Fitting a two-helix binder to YtrA

A single asparagine on a helix of the target draws hydrogen bonds from both helices of the starting minibinder. The target is YtrA, an HTH-type transcriptional repressor from Planctomycetaceae. All structures here are models, and every effect on binding is computed from them, not measured.

Target sequence: MQIQITTGSNVPIYKQIVEQVRQAVASGDLKEGDPLPSVRALANKLVINHNTVAKAYAHIVQEGIAVAQPGRGLFASAVRNIYSDSERQRRLQEAFDRFVSDVLSLGYTKDELSQFLHDKIADSVLIKE

Starting binder: SSPERLEELREELEEAFEQAEEFIERAEEQAERGEISRERVRQLAVFFAMRMAELAYDILRAQ

Modelled complex:
């Protein structure tokens, strides 16, 4: 897992850390049971305040992205645990709304969009890396 | 150890304690509403306990 900080961004540093850890777990780059670096180690590597990393790690634990083991530190959770059902529904709805908004001006009918989506979902499930 | 280092560690501990209070209070409210499990509240408490212990130990070593 590699974390990169953008200091000129309008996204707070702690949120950048949270999102990159979440993505590493979701993609499998950080596997269930893999250790996260300590607060001190990550803060020293990124050259940032220790409590900024601690804040990010608290969010990571609270959201279920990692679990704390006494005396051992933080360990990545299973992918299925990093989003609640309601959060998955919200993210799905947002992605759908963006898709519809982006293609609205192209003149697609409801049936054409439905067919396109069904075809793309089928292709995605059948396409393997 | 320098007085400046000790002051920095004490300030870091104070901030960490404030973070712990804020996060745990909010997490307990969320758990009461069923938004997160009580296990996550316990996990958060473990994380901050480890954090507090590390900082307290650093302060003792710096005296």
């Amino acid at each position: 897992m590699q974390i990169q900080i953008t200091t000129g961004s309008n996204v707070p540093i702690y949120k950048q850390i949270v999102e990159q850890v979440r993505q590493a777990v979701a993609s499998g780059d950080l596997k269930e049971g893999d250790p996260l670096p300590s607060v001190r180690a990550l803060a020293n590597k990124l050259v940032i305040n220790h409590n900024t990393v601690a804040k990010a790690y608290a969010h990571i634990v609270q959201e279920g992205i990692a679990v704390a083991q006494p005396g051992r530190g933080l360990f990545a959770s299973a992918v299925r645990n990093i989003y609640s059902d309601s959060e998955r529904q919200r993210r799905l709805q947002e992605a759908f709304d963006r898709f519809v908004s982006d293609v609205l001006s192209l003149g697609y009918t409801k049936d054409e969009l439905s067919q396109f989506l069904h075809d793309k979902i089928a292709d995605s499930v059948l396409i393997k890396e | 150890s320098s007085p400046e280092r000790l002051e920095e560690l004490r300030e870091e501990l104070e901030e960490a304690f404030e973070q712990a209070e804020e996060f745990i209070e909010r997490a307990e409210e969320q758990a009461e509403r069923g938004e997160i499990s009580r296990e996550r509240v316990r996990q958060l408490a473990v994380f901050f306990a480890m954090r507090m212990a590390e900082l307290a130990y650093d302060i003792l070593r710096a005296q």

That asparagine is Asn51. The site runs from the target's Arg40, past the helix carrying Asn51, Ala54, Ala58 and Gln62, to a strand and loop around Ala68 and Pro70. Each step alters the best design so far and is judged against it. All changes are to the binder.

1. What does changing phenylalanine 47 to leucine do? Prediction: binding is severely impaired. The ring, on the binder's second helix, sits among the target's Val39, Ala54, Tyr57, Ala58 and Leu74. With leucine, no reliable binding arrangement emerges, which suggests that a smaller, branched side chain cannot fill this hydrophobic pocket.

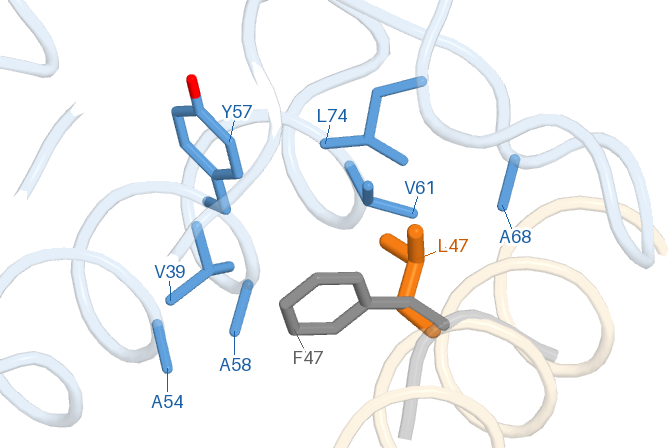
Phenylalanine 47 to leucine, overlaid on the earlier pose near target Val39, Tyr57 and Leu74, with the old side chain gray, the new one orange and target residues blue. Each close-up shows one of several predicted models, with close polar atoms joined by dashes; some don't hold up in repeat predictions, and the text doesn't count them.

2. How about alanine 16 to proline, in the first helix? Prediction: the variant comes out far behind. Either residue only grazes the target's Asn51, but the binder's Glu12 loses its hydrogen bonds to His50 and Asn51, while its Arg51 picks one up with His50. Proline lacks a backbone NH and probably distorts the helix.

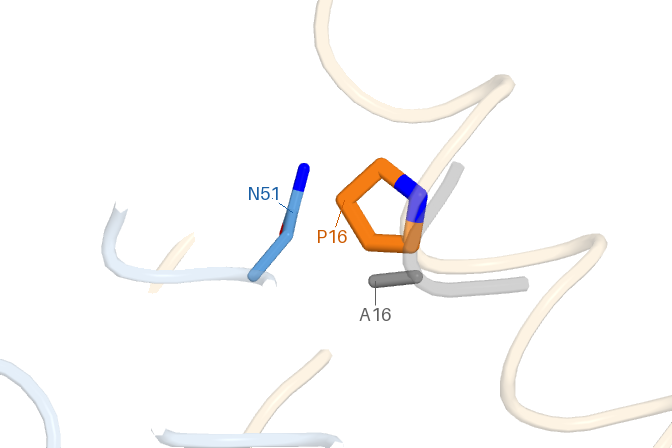
Alanine 16 to proline, beside target Asn51.

3. What if arginine 40 to tyrosine, glutamine 43 to isoleucine and phenylalanine 47 to isoleucine come together? Prediction: binding suffers heavily. The original residues meet the target's Gly64, its strand at Val67 and Ala68, and the pocket, respectively. The variant cannot be placed with confidence. Losing the ring is a plausible cause, given step 1, but the changes are not separated.

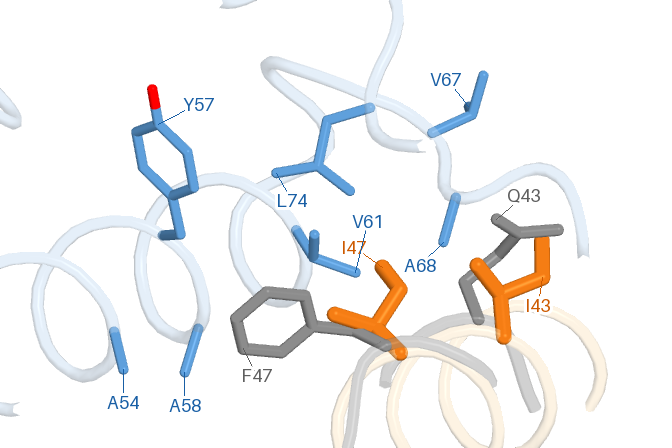
Phenylalanine 47 to isoleucine and glutamine 43 to isoleucine, overlaid on the earlier pose near target Tyr57, Val67 and Ala68.

4. And phenylalanine 23 to asparagine, glutamine 43 to methionine and aspartate 58 to glutamine? Prediction: this combination falls far behind. It removes a ring lying against the target's Lys55, Ala58 and His59, a side chain that hydrogen-bonds to the Ala68 backbone, and a charge paired with the target's Arg40. No dependable model of the complex results, and any of these losses could contribute.

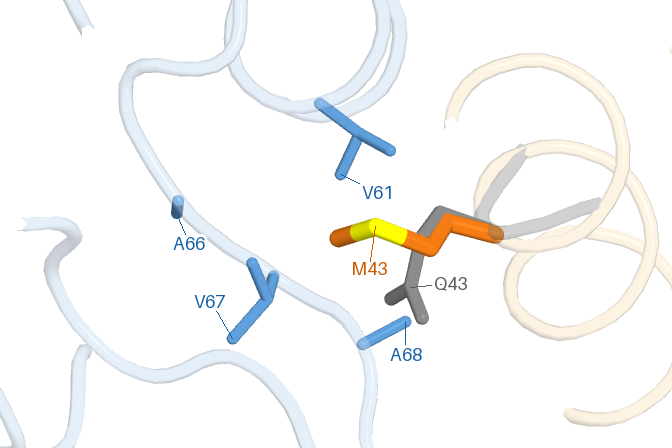
Glutamine 43 to methionine, overlaid on the earlier pose near target Val67 and Ala68.

5. What comes of glutamine 43 to tyrosine? Prediction: binding is about the same. Tyrosine gives up the hydrogen bond to the target's Ala68 backbone but rests against Val67 and Ala68, and the binder's Met50 gains contact with Gly71. The gains and the loss may cancel. Glutamine stays for now.

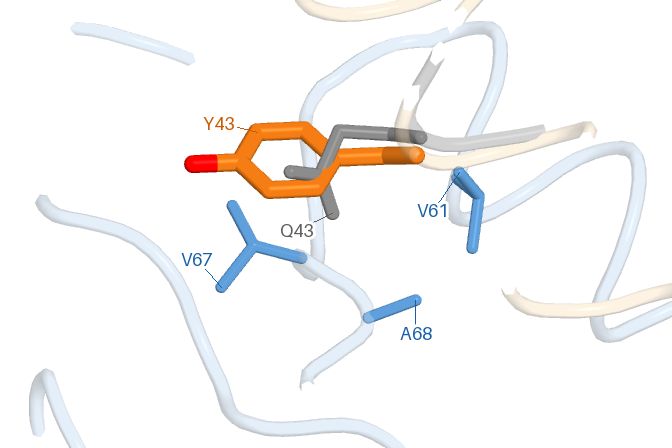
Glutamine 43 to tyrosine, beside target Val67 and Ala68.

6. How does arginine 51 to tyrosine fare? Prediction: binding improves. Like arginine, tyrosine touches the target's Ala54 and hydrogen-bonds to Asn51, and it also reaches Val39. A ring with a polar tip seems to suit this border between nonpolar and polar surface, even though the binder's Glu12 loses its bond to His50. This becomes the best design so far.

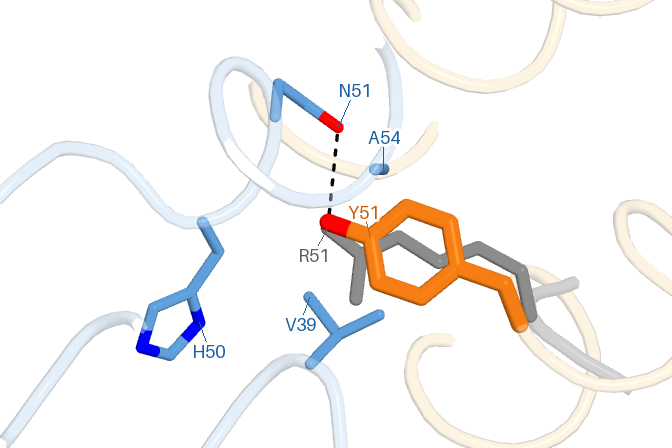
Arginine 51 to tyrosine, with target Val39, His50, Asn51 and Ala54.

7. What happens with alanine 16 to histidine? Prediction: the design comes out well behind, by a large margin. Histidine makes fuller contact with the target's Asn51, but the binder's Glu12, Glu15 and Gln19 all lose their hydrogen bonds to that residue. New contacts with His50 and Gln62 do not compensate. The ring probably crowds a spot that alanine leaves clear.

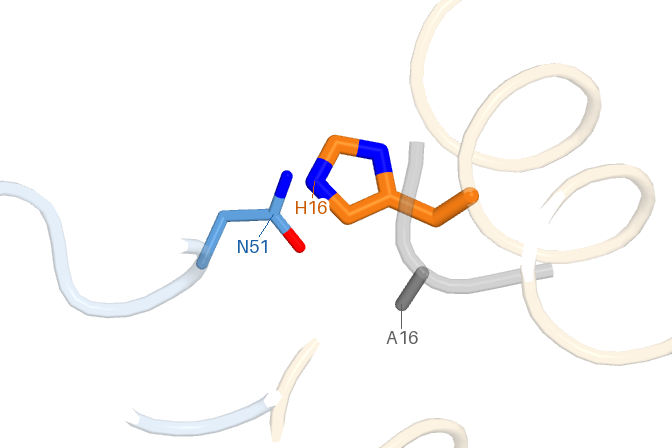
Alanine 16 to histidine, beside target Asn51.

8. What about glutamine 19 to histidine, phenylalanine 23 to isoleucine and phenylalanine 48 to methionine? Prediction: binding is greatly impaired. Position 19 loses its bond to the target's Asn51 backbone, position 23 no longer holds against Lys55, Ala58 and His59, and position 48 now just brushes Ala58. The binder's Tyr51 gains a bond to the Asn51 backbone, but the overall loss of contact likely dominates.

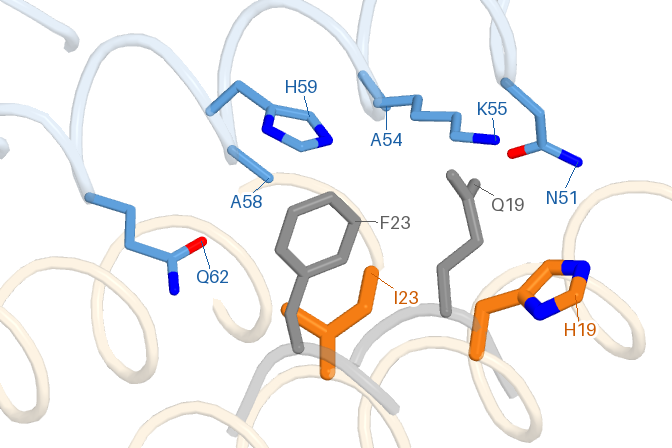
Phenylalanine 23 to isoleucine and glutamine 19 to histidine, near target Asn51, Lys55, Ala58 and His59.

9. What is the effect of phenylalanine 23 to tyrosine? Prediction: the variant comes out behind. The ring keeps its contacts with the target's Lys55, Ala58 and His59 and adds a hydrogen bond to His59, so the contacts do not explain the loss. Pulling a hydroxyl out of water may cost more than the bond repays.

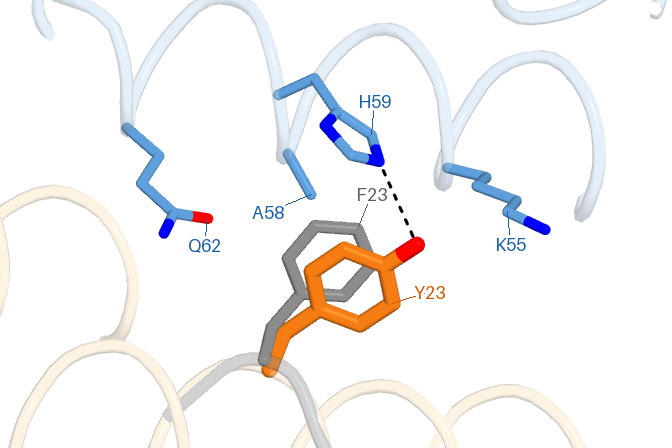
Phenylalanine 23 to tyrosine, with target Lys55, Ala58 and His59.

10. Where does glutamine 43 to serine lead? Prediction: it comes out ahead. Serine keeps the hydrogen bond to the target's Ala68 backbone while shedding glutamine's packing against Val67 and Ala68. A short side chain may make that bond with less flexibility to give up. Serine joins Tyr51 in the best design so far.

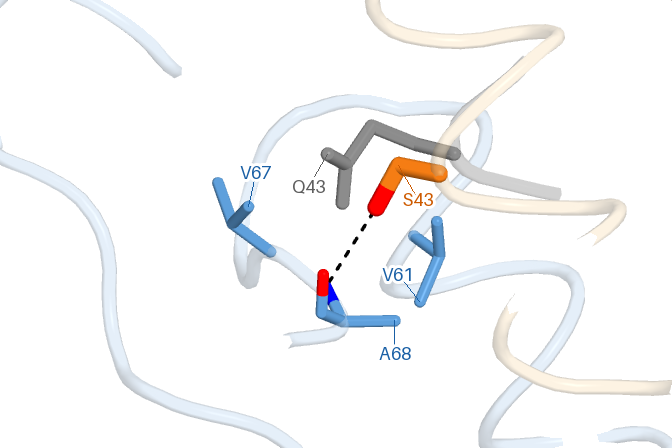
Glutamine 43 to serine, beside target Val67 and Ala68.

11. How about phenylalanine 23 to glutamate? Prediction: binding is sharply impaired. Glutamate trades the ring's contacts with the target's Lys55, Ala58 and His59 for a hydrogen bond to Gln62. The binder's Gln30 loses its own bond to Gln62, and its Leu44 shifts from Val61 to Gln62. This patch appears to prefer a nonpolar face to a charge.

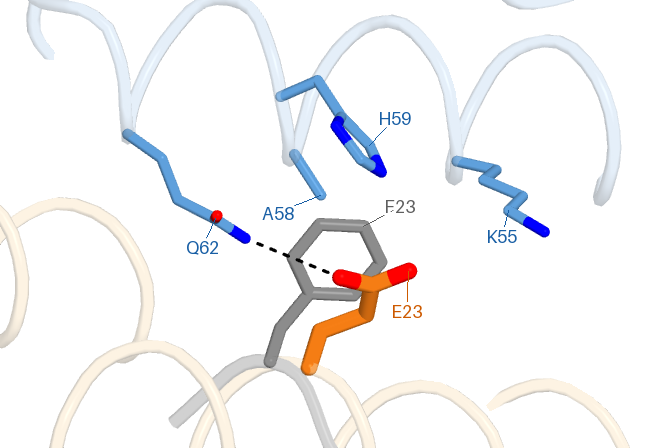
Phenylalanine 23 to glutamate, with target Lys55, Ala58, His59 and Gln62.

12. What follows from phenylalanine 17 to glutamate, phenylalanine 23 to glutamate and arginine 40 to asparagine? Prediction: the result lands far behind. Position 17 has no lasting target contact either way, and Glu23 only skims the target. The binder's Arg40 by now hydrogen-bonds to the backbone of the target's Gln62, Glu63 and Asn81; asparagine keeps only the Gln62 bond. Step 11 suggests Glu23 could account for the loss by itself.

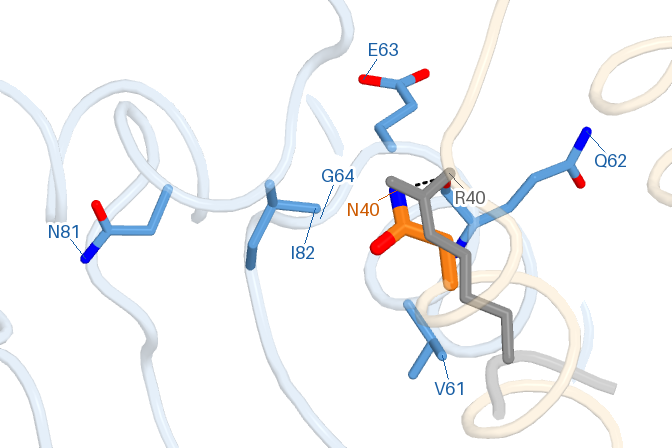
Arginine 40 to asparagine, near target Gln62, Glu63, Gly64 and Asn81.

13. What of glutamine 19 to methionine, glycine 34 to alanine and arginine 40 to asparagine? Prediction: binding is essentially unchanged. Methionine lies along the target's Asn51, Ala54 and Lys55, where glutamine now makes only glancing contact. Asn40 again keeps just the Gln62 bond, the binder's Ala27 meets Gln62, and loop position 34 stays clear of the target. Gains may offset losses, and nothing is carried forward.

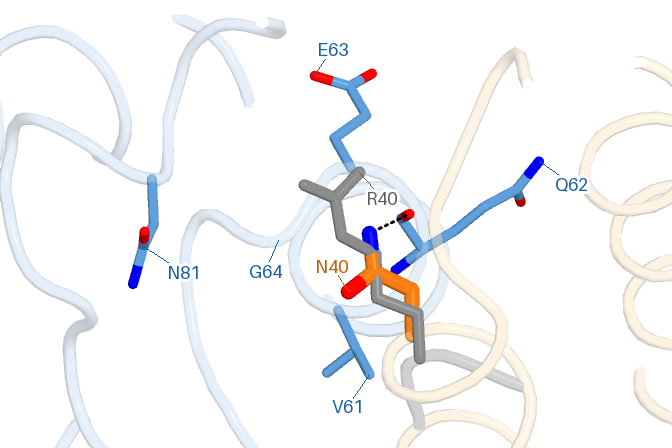
Arginine 40 to asparagine, with target Val61, Gln62, Glu63 and Asn81.

14. What does glutamate 7 to arginine do? Prediction: the two designs come out about level. Neither side chain engages the target from this spot early in the first helix, which probably explains why reversing the charge matters so little. Glutamate remains.

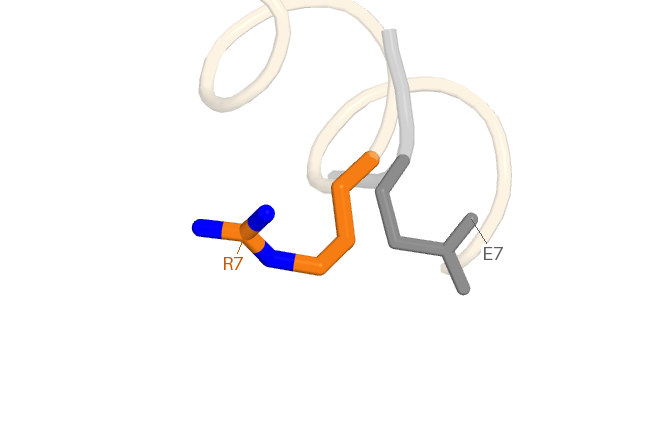
Glutamate 7 to arginine, with no target residue near enough to draw.

15. And arginine 40 to tyrosine alone? Prediction: binding is strongly impaired. Tyrosine leans on the target's Ile82 and makes none of arginine's backbone hydrogen bonds. The binder's loop forms new bonds with Ser84, but its Glu35 ends up close to the target's Glu87. Lost bonds and repulsion between like charges could both be responsible.

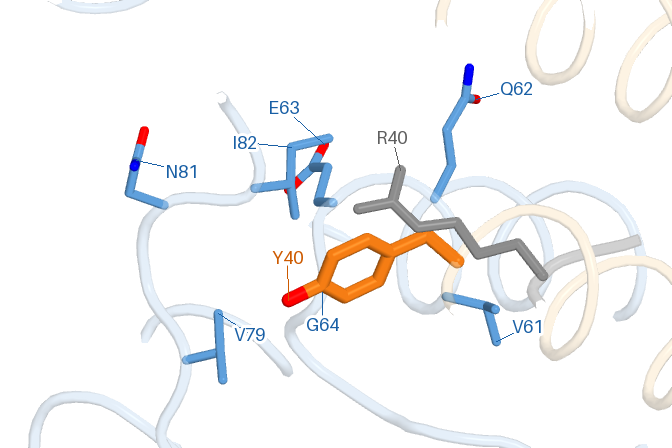
Arginine 40 to tyrosine, near target Gln62, Glu63, Asn81 and Ile82.

16. How does isoleucine 36 to leucine fare? Prediction: there is no real difference. In the loop between the binder's helices, leucine sits more fully against the target's Gln62. The binder's Gln19 gains a bond to Asn51, while its Arg40 loses some contact with Glu63. These look like minor adjustments, and isoleucine stays.

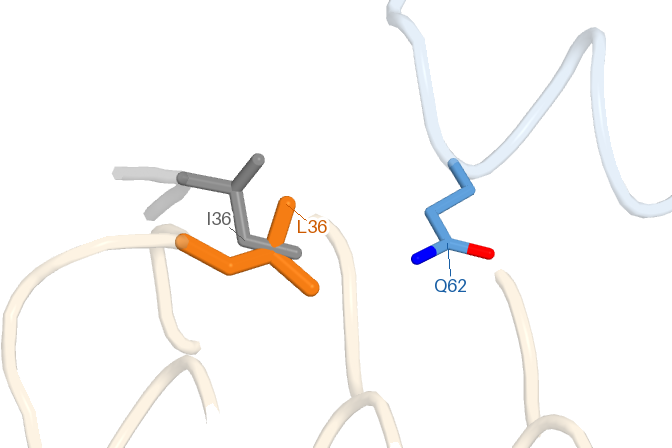
Isoleucine 36 to leucine, beside target Gln62.

17. What if phenylalanine 23 to glutamate, glutamate 35 to aspartate and arginine 40 to asparagine are combined? Prediction: the variant trails by a wide margin. Position 35 makes no steady target contact, and Asn40 holds on to the target's Gln62. Glu23 hardly meets the patch the ring covered, and the binder's Leu44 leaves Val61, as in steps 11 and 12. That makes Glu23 the likeliest cause.

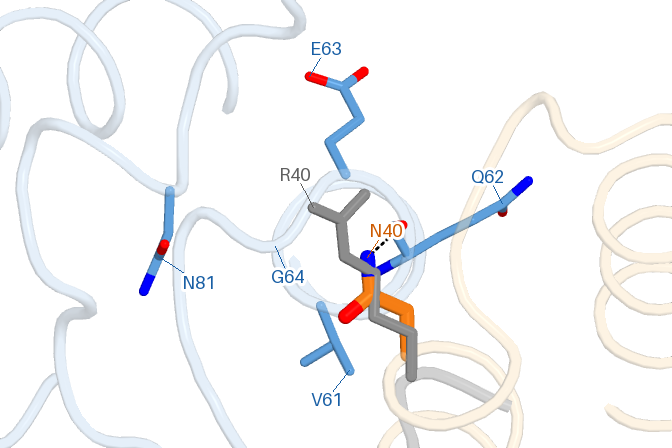
Arginine 40 to asparagine, near target Gln62, Glu63 and Gly64.

18. What comes of glutamate 12 to leucine, glutamine 19 to methionine and arginine 40 to asparagine? Prediction: binding improves. Leu12 keeps the backbone hydrogen bond to the target's Asn51 and adds side-chain contact with it. Met19 covers Asn51 and Lys55, and Asn40 bonds to the Gln62 backbone. The comparison with step 13 points toward Leu12, although that variant also carried Ala34, so the credit is uncertain. All three changes enter the best design so far.

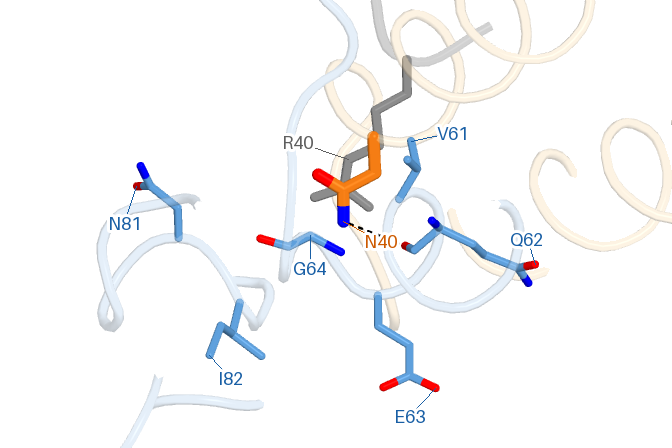
Arginine 40 to asparagine, with target Gln62, Glu63, Asn81 and Ile82.

19. What about glutamate 15 to lysine, glycine 34 to lysine and tyrosine 51 to isoleucine? Prediction: binding is badly impaired. The binder's Glu15 and Tyr51 both hydrogen-bond to the target's Asn51, and the tyrosine also covers Val39 and Ala54, while Gly34 has no steady contact. The variant finds no convincing placement. Disrupting the bonds to Asn51 is a reasonable explanation, but no single change can be blamed.

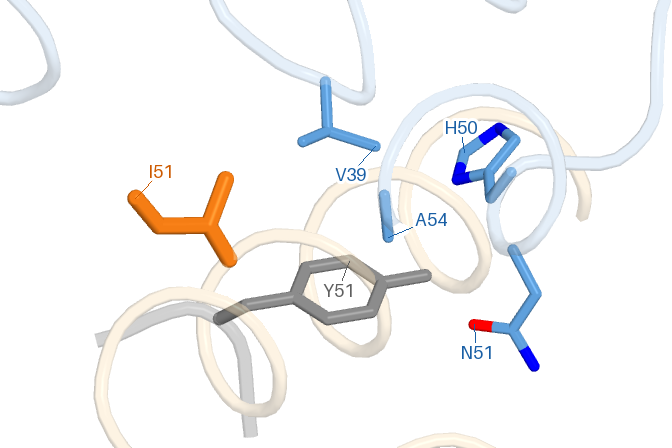
Tyrosine 51 to isoleucine, overlaid on the earlier pose near target Val39, Asn51 and Ala54.

The best design overall comes from step 18 and carries Leu12, Met19, Asn40, Ser43 and Tyr51. Its interface is modelled with confidence, and it is predicted to bind far better than the starting design.

Final binder: SSPERLEELRELLEEAFEMAEEFIERAEEQAERGEISRENVRSLAVFFAMYMAELAYDILRAQ

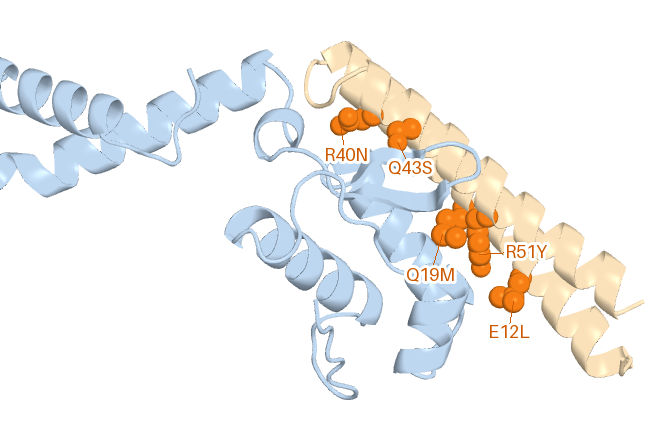
The final complex, with the target pale blue, the binder pale orange and side chains that differ from the start as orange spheres.

For this target, the predictions favor a hydrophobic center built on two binder phenylalanines: Phe47 in the pocket by the target's Val39, Tyr57 and Leu74, and Phe23 against Lys55, Ala58 and His59. The binder's Leu44, Val46, Phe48 and Met50 extend that surface. Around the target's Asn51, they favor hydrogen bonds from Tyr51 and Glu15, a small residue at 16 and, tested only in combination, nonpolar side chains at 12 and 19.

At the edges, the favored design reaches the target's backbone with short polar side chains, Ser43 to Ala68 and Asn40 to Gln62, and pairs its Glu54 and Asp58 with the target's Arg40. The predictions argue against leucine at 47, a hydroxyl or negative charge at 23, proline or histidine at 16, and tyrosine at 40.